# Mutating an antibody Fv against a Dietzia DUF448 protein

The target was a DUF448 domain-containing protein from Dietzia: MRVRHDQQQSAAEVRGPVRTCVGCRRRDSDSRLLRIVLDPRAAALSPDPGRRAVGRGAWVHRDQRCITTALDRKAFTRSLRITGNVSHDAISEVLETLSS

The starting antibody Fv, numbered sequentially along each chain, was: VH: QVQLVESGGGVVRPGRSLRLSCAASGFTLSDYYMNWVRQAPGKGLEWVAYISRSGHVKYYRDSVKGRFTISRDDSKNTLYLQMNSLRTEDTAVYYCARQPNPYDPDPNPQDGMDVWGLGTTVTVSS VL: DIVMTQSPLSLSVTPGEPASISCRSSQSVLGHWGKNILDWYLQKPGHSPQLLIYLASNRASGVPDRFSGSGSGTEYTLKISRVEAEDVGVYYCMQSNIFPYTFGQGTKLEIK

Structure prediction before any mutation:
């Protein structure tokens, strides 16, 4: 089953890998997900829309239900293996911008 | 015996404030997302506000944003709607309604506002 | 905002006959969660709304099996296979995929 991801996956796939949204738990192309990282200097979660930040990322759809669920269940800190307190203000700001 | 009961409605003049309460019984409020929905006399249903289970995420319809505040006190099993700067257009019956999250780890996902309160009437008139 | 448009706005049905109510959304209500996030509610005269259908096709607890929901994308239908006198009231569809949540205008069902 997992070994089925056989040899053909190496064909010229130009978009990035598939990731799991920490909100809805569904897989999607990383081009359709927002990457979230820890900014350790600010002790804060930070959106990384340009994907330039080094290190571990958490991925979420830019979708109100997905982000709300992730915040409510503390899914970002769990996925990033953060044990201390960190600010979620930047993620709440993303959520505010999704109002139609 | 799941029940929601609203209170705090009344007749007030424009510009005044009211605080609505929604008392839950037969279930734990902190397990649910909560909404306020209103219905003007002779009109349809209109969603007003939403609060997440943790209370950290809140949403409002545009016409009440900045004037209304949804909140919850899980130790009292009670939902609130603080309504400031009331306008005649806010005249309605106000319902609270609970909402499960369909993405909880439950093999039978649920959604929808499955329990509604009885409603409390707010009248804003000169 | 997603506009929900119901049709018809009023219908009158002979008891025992079927009824069908349509709900169209101005954009898809298919969530990233793989479900059409569309509810149906009934408000009987003098009562609070009650949930009939959630996620487009799932009946809420205690709702008779003569009620069924279907549809996807932007087109949804509530069907009542045999209308009974207790089914009188106003039916609303609602989307909860994108805030603000939005209701249709309502469809008043009466008995002929």
């Amino acid at each position: 089953m997992r070994v089925r991801h056989d040899q053909q996956q190496s064909a010229a796939e130009v978009r990035g890998p598939v990731r799991t949204c920490v909100g809805c738990r569904r897989r999607d192309s990383d081009s359709r997900l927002l990457r979230i990282v820890l900014d350790p200097r600010a002790a804060a979660l930070s959106p990384d829309p340009g994907r330039r930040a080094v290190g571990r990322g958490a991925w979420v759809h830019r979708d109100q239900r997905c982000i709300t669920t992730a915040l409510d269940r503390k899914a970002f800190t769990r996925s990033l293996r953060i044990t201390g307190n960190v600010s979620h203000d930047a993620i709440s700001e993303v959520l505010e911008t999704l109002s139609s | 015996q799941v029940q929601l009961v609203e209170s705090g409605g009344g007749v007030v003049r424009p510009g005044r404030s009211l605080r609505l309460s929604c008392a839950a019984s037969g279930f734990t409020l902190s397990d649910y997302y909560m909404n306020w929905v209103r219905q003007a006399p002779g009109k349809g249903l209109e969603w007003v506000a939403y609060i997440s289970r943790s209370g950290h995420v809140k949403y409002y319809r545009d016409s009440v944003k900045g004037r209304f505040t949804i909140s919850r006190d899980d130790s009292k099993n009670t939902l609130y709607l603080q309504m400031n700067s009331l306008r005649t257009e806010d005249t309605a019956v106000y319902y609270c309604a609970r909402q499960p999250n369909p993405y909880d780890p439950d093999p039978n996902p649920q959604d929808g506002m499955d329990v509604w309160g009885l409603g409390t009437t707010v009248t804003v008139s000169s | 905002d997603i506009v929900m448009t119901q049709s018809p706005l009023s219908l009158s049905v002979t008891p025992g006959e079927p009824a069908s109510i349509s709900c169209r959304s101005s954009q898809s209500v298919l969530g990233h969660w793989g479900k059409n996030i569309l509810d149906w509610y009934l408000q009987k005269p003098g009562h609070s709304p009650q949930l009939l259908i959630y996620l487009a096709s799932n009946r809420a607890s205690g709702v008779p099996d003569r009620f069924s929901g279907s549809g996807s994308g932007t087109e949804y239908t509530l069907k009542i296979s045999r209308v009974e006198a207790e089914d009188v009231g106003v039916y609303y569809c609602m989307q909860s995929n994108i805030f603000p949540y939005t209701f249709g205008q309502g469809t008043k069902l009466e008995i002929k």

All structures and binding effects described here were predicted by computer, and none was measured.

1. Heavy Asp111Glu lengthened a CDR-H3 side chain that formed a salt bridge with target Arg65. Computed binding went down relative to the parent sequence, meaning the best design so far. The mutant could not be placed reliably on the target. Since the charge was unchanged, the salt bridge may have depended on aspartate's shorter reach.

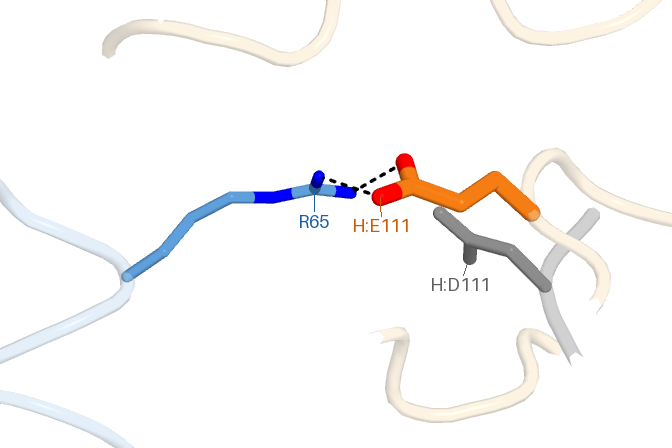
Heavy Asp111Glu beside target Arg65, with the old side chain in gray, the new one in orange and the target in blue. Each close-up shows one of several predicted models, with close polar atoms joined by dashes; only those that persist from model to model count as bonds in the text.

2. Heavy Arg53Asn replaced a CDR-H2 residue that held target Asp72 through a salt bridge and a backbone hydrogen bond. This mutant was expected to be a weaker binder. Its contacts were uncertain, but a short, neutral asparagine probably made a poorer partner for the acidic side chain.

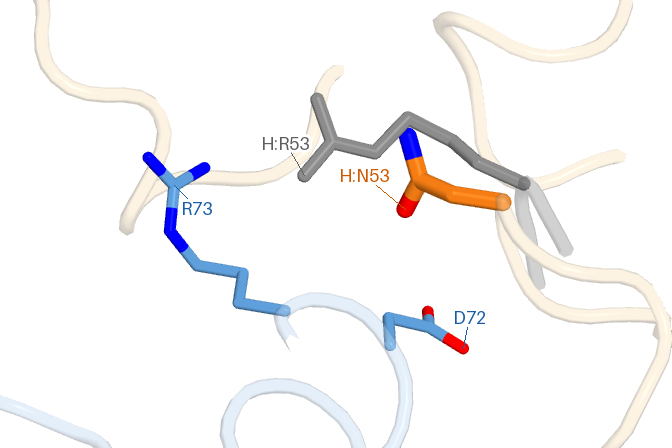
Heavy Arg53Asn with target Asp72 and Arg73.

3. Light Gly34Arg put a long, positive side chain at a CDR-L1 position with no consistent target contact. Computed binding fell. No dependable structure emerged to explain why, though the loop may have needed glycine's small size or flexibility.

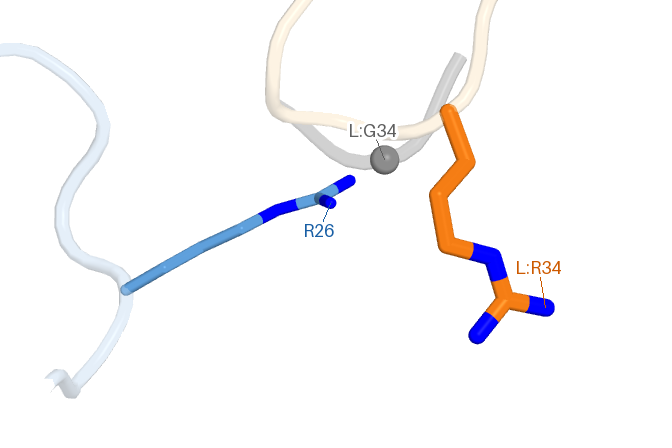
Light Gly34Arg with target Arg26.

4. Light Ile37Glu swapped a hydrophobic CDR-L1 residue that grazed target Arg65 for an acidic one. The result was predicted to be a weaker binder, with an uncertain binding position. A nearby arginine does not guarantee a salt bridge, and partly burying glutamate may have cost more than it returned.

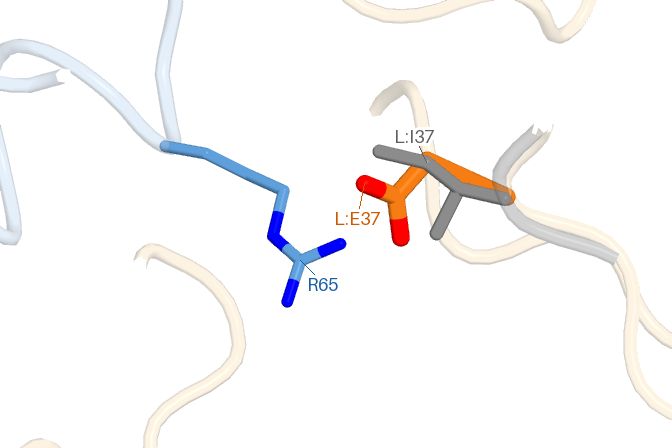
Light Ile37Glu, overlaid on the parent complex, with target Arg65.

5. Light Ser96Trp enlarged a CDR-L3 residue that also lay just within reach of target Arg65. Computed binding dropped, and the model did not settle on a clear complex. Tryptophan may have been too bulky for the space around the arginine.

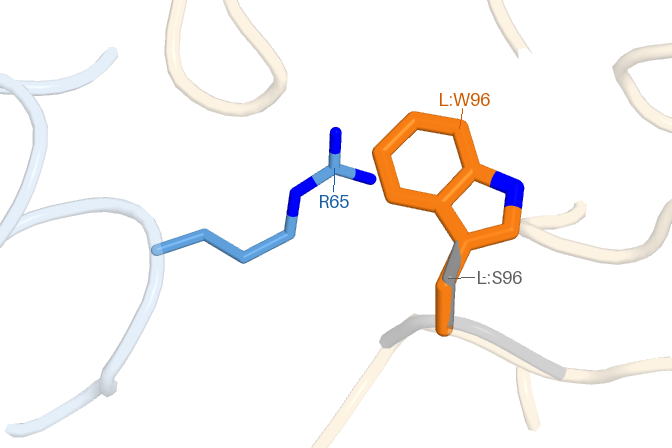
Light Ser96Trp, overlaid on the parent complex, with target Arg65.

6. Light His32Asp changed a CDR-L1 residue nestled against target Cys24, His61, Asp63 and Cys66. The mutant was expected to bind more weakly. Its contacts could not be assigned, but it plausibly suffered both from losing the ring and from bringing a negative charge near target Asp63.

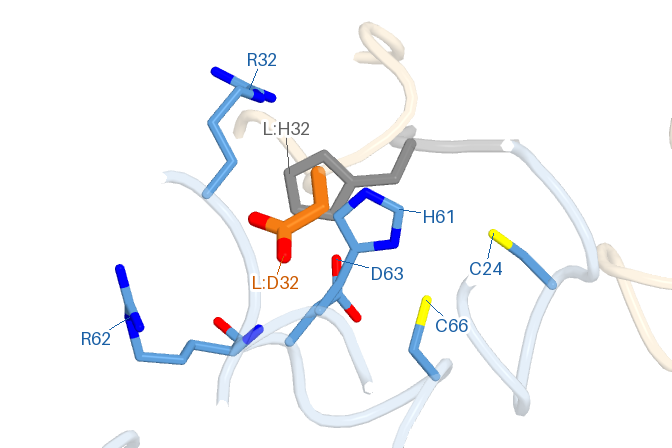
Light His32Asp among target Cys24, Arg32, His61, Arg62, Asp63 and Cys66.

7. Heavy Asp111Arg reversed the charge of the residue paired with target Arg65. Computed binding went down, so the starting design remained the parent sequence. There was no trustworthy structure, but repulsion between the arginines was a likely cause. Together with the glutamate mutant, this suggested that both charge and length mattered here.

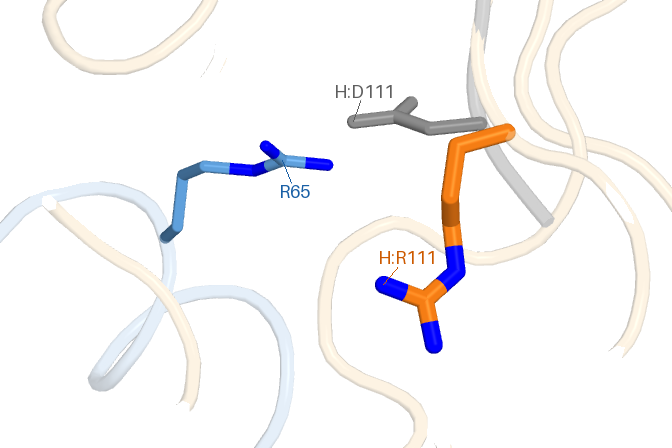
Heavy Asp111Arg, overlaid on the parent complex, with target Arg65.

8. Light Phe99His altered a CDR-L3 residue that lay against target Gln64 and made a backbone hydrogen bond to it. Computed binding rose sharply, and the mutant became the parent sequence. Histidine kept that bond, added a side-chain hydrogen bond to Gln64, and bonded backbone to backbone with target Ser100. Light Ile98 also settled against Ser100. Heavy Arg53 lost its backbone bond to target Asp72, and heavy Tyr59 its packing against target Leu95. A polar ring probably suited glutamine's amide better than phenylalanine's purely hydrocarbon ring.

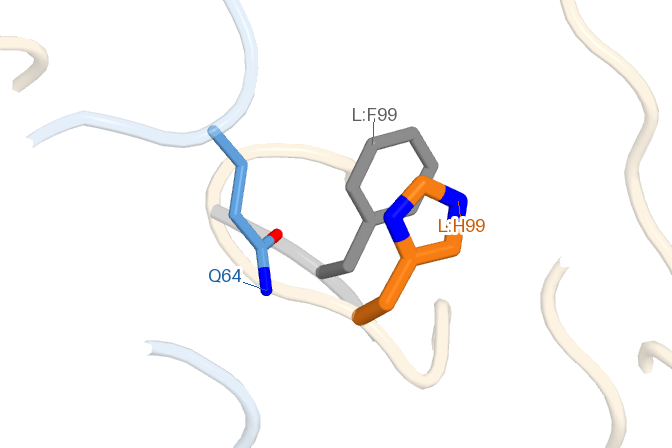
Light Phe99His with target Gln64.

9. Heavy Asn101Gln extended a CDR-H3 residue that only brushed target Thr69. Computed binding stayed about the same, and the mutation was not kept. Glutamine formed a hydrogen bond to Thr69, and light His32 gained one to target His61, but heavy Tyr103 lost its packing against target Cys24, Arg65 and Cys66. The gains and losses seemed to cancel.

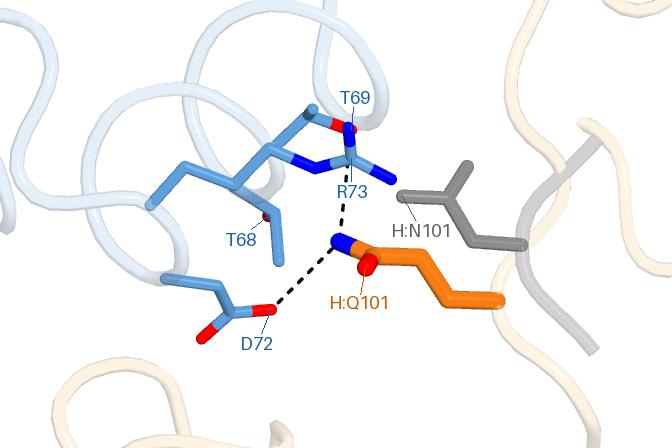
Heavy Asn101Gln with target Thr68, Thr69, Asp72 and Arg73.

10. Heavy Tyr103Phe removed the hydroxyl from a CDR-H3 residue that rested on target Cys24, Arg65, Cys66 and Thr69 and made a backbone hydrogen bond to target Arg73. The mutant was expected to be a stronger binder and was carried forward. Phenylalanine made the same contacts, so these did not explain the gain. Perhaps the ring did the useful work, while the hydroxyl was costly to shield from water.

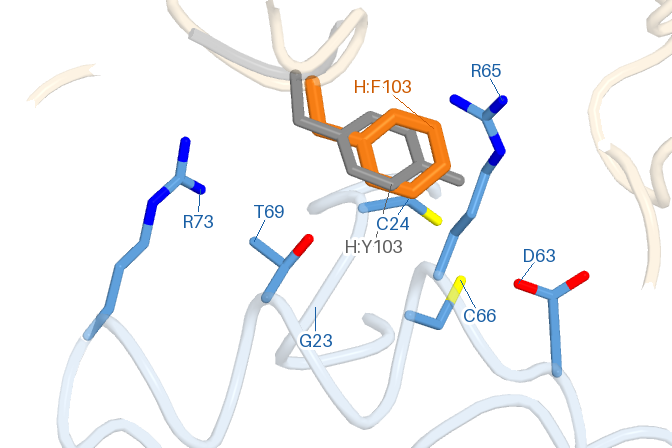
Heavy Tyr103Phe with target Gly23, Cys24, Asp63, Arg65, Cys66, Thr69 and Arg73.

11. Light His99Phe restored the starting residue in place of the histidine bonded to target Gln64 and Ser100. Computed binding fell steeply, and histidine stayed. Phenylalanine leaned on Gln64 without those hydrogen bonds. Heavy Tyr50 and Tyr59 gained contacts, but heavy Tyr33 slipped off target Thr68, and light His32 off target Cys24 and Cys66. The reversal supported the idea that histidine's hydrogen bonds helped seat the interface.

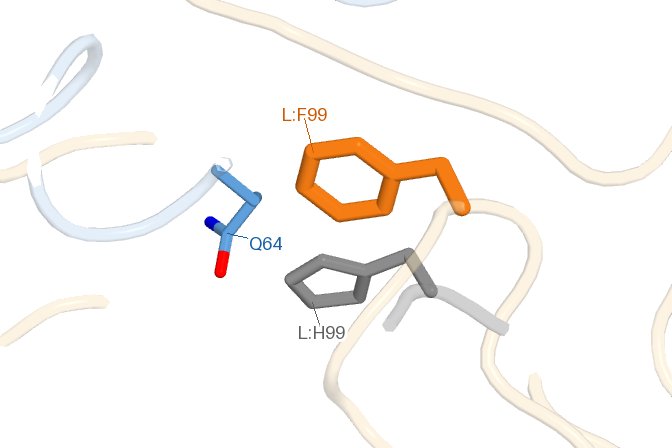
Light His99Phe with target Gln64.

12. Heavy Tyr33His and light Ile98Val were made together. In the parent sequence, the CDR-H1 tyrosine packed against target Thr68 and hydrogen-bonded to Thr69, while the CDR-L3 isoleucine touched target Ser99. The double mutant was expected to be a weaker binder and was set aside. Histidine only skimmed target Thr68 and Asp72, as valine did target Gln64, Leu98 and Ser100. Despite some new contacts elsewhere, heavy Ser52 and Ser54 each lost a hydrogen bond to Asp72. The smaller side chains probably loosened the fit, though neither could be blamed alone.

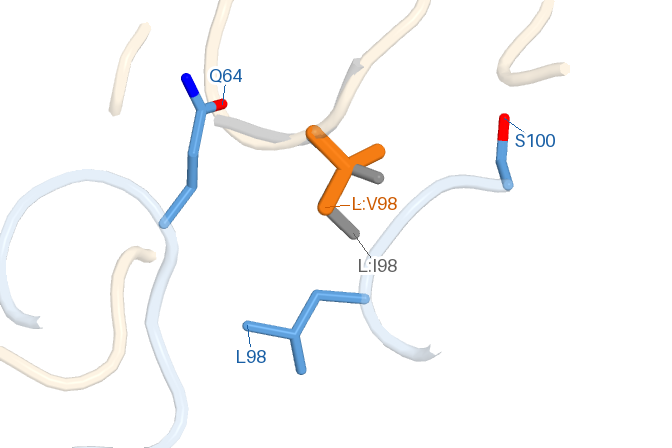
Light Ile98Val with target Gln64, Leu98 and Ser100, the parent binder overlaid on the mutant complex.

13. Heavy Tyr59Ala removed a CDR-H2 ring in marginal contact with target Gln64, Leu95 and Ser99. Computed binding went down, so tyrosine was retained. Alanine made no lasting contact, and light His32 lost its packing against target Cys24 and Cys66, although light Trp33 now met Cys24. The tyrosine may have steadied the binder's orientation despite its light touch.

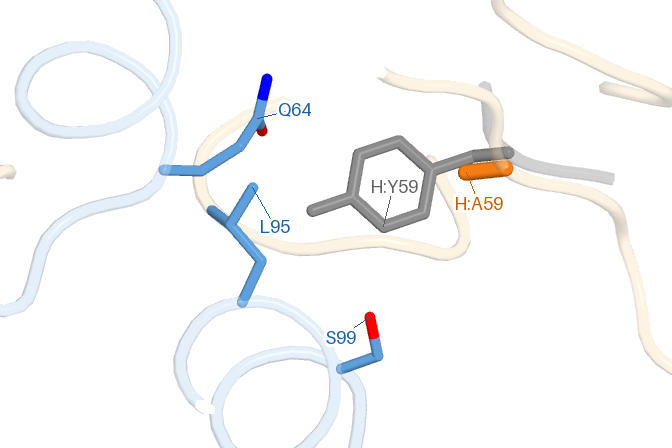
Heavy Tyr59Ala with target Gln64, Leu95 and Ser99.

14. Heavy Val57Leu added a carbon to a CDR-H2 residue seated against Thr68 and Leu95, both in target helices. This mutant was expected to be a much weaker binder and was dropped. Leucine kept only the Leu95 contact. Heavy Ser52 and Ser54 each lost a hydrogen bond to target Asp72, while light Trp33 gained contacts with target Cys24 and Arg26. Leucine's longer, differently branched shape may have pushed CDR-H2 out of position.

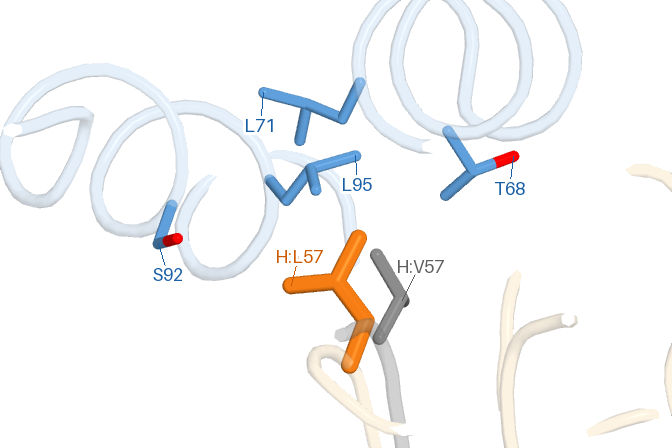
Heavy Val57Leu with target Thr68, Leu71, Ser92 and Leu95.

15. Heavy Tyr33Trp came with heavy His56Ile. The tyrosine contacted target Thr68 and Thr69, whereas the CDR-H2 histidine had no regular partner. Computed binding went up, and both mutations were kept. Tryptophan lay against target Arg65 and Thr68 and hydrogen-bonded to Asp72, while isoleucine reached target Leu71 and His88. Heavy Arg53 gained packing against Asp72 as heavy Ser52 lost its bond there. Broader hydrophobic contact probably helped, but the two contributions could not be separated.

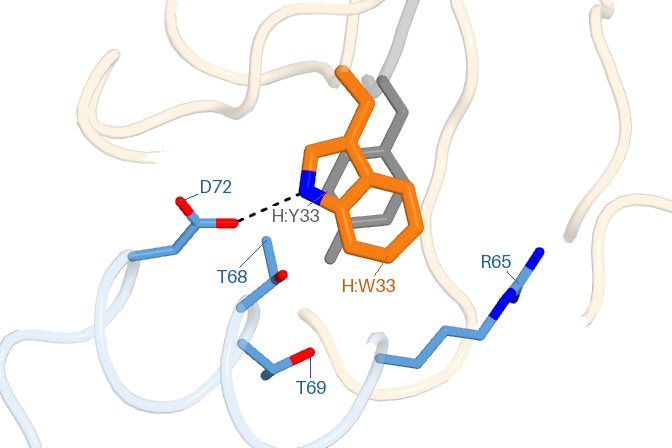
Heavy Tyr33Trp with target Arg65, Thr68, Thr69 and Asp72.

The best design overall carried heavy Tyr33Trp, His56Ile and Tyr103Phe, plus light Phe99His, and was expected to be a far stronger binder than the start. Its sequence was: VH: QVQLVESGGGVVRPGRSLRLSCAASGFTLSDYWMNWVRQAPGKGLEWVAYISRSGIVKYYRDSVKGRFTISRDDSKNTLYLQMNSLRTEDTAVYYCARQPNPFDPDPNPQDGMDVWGLGTTVTVSS VL: DIVMTQSPLSLSVTPGEPASISCRSSQSVLGHWGKNILDWYLQKPGHSPQLLIYLASNRASGVPDRFSGSGSGTEYTLKISRVEAEDVGVYYCMQSNIHPYTFGQGTKLEIK

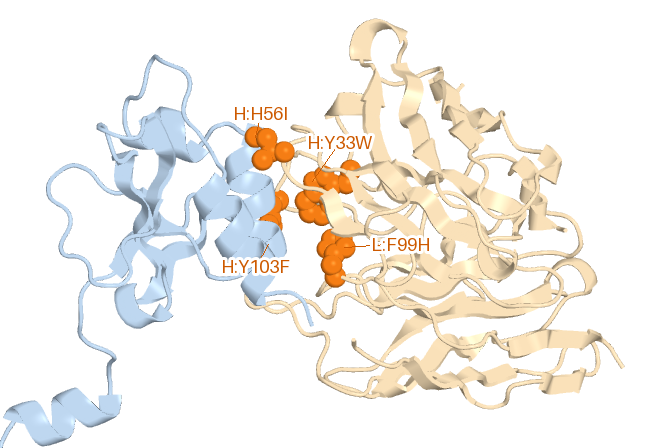
The final complex, with the target in pale blue, the binder in pale orange and the side chains that differ from the start as orange spheres.

For this target, the predictions favored a binder fitted closely to the helical stretch from Gln64 to Arg73. On the polar side, that meant a hydrogen-bonding histidine at light 99 for target Gln64 and Ser100, a short aspartate at heavy 111 for target Arg65, and heavy Arg53 and Ser54 around target Asp72.

For packing, they favored phenylalanine at heavy 103 and histidine at light 32 against target Cys24 and Cys66, a compact valine at heavy 57 against target Thr68 and Leu95, and a retained tyrosine at heavy 59. Heavy Trp33 and Ile56 were favored as a pair, extending the interface to target Leu71 and His88.

They argued against lengthening or reversing the acid at heavy 111, placing acids at light 32 or 37, and adding bulk at light 34 or 96. The largest predicted losses came from phenylalanine at light 99 and leucine at heavy 57, so even modest changes in polarity or shape at those positions called for caution.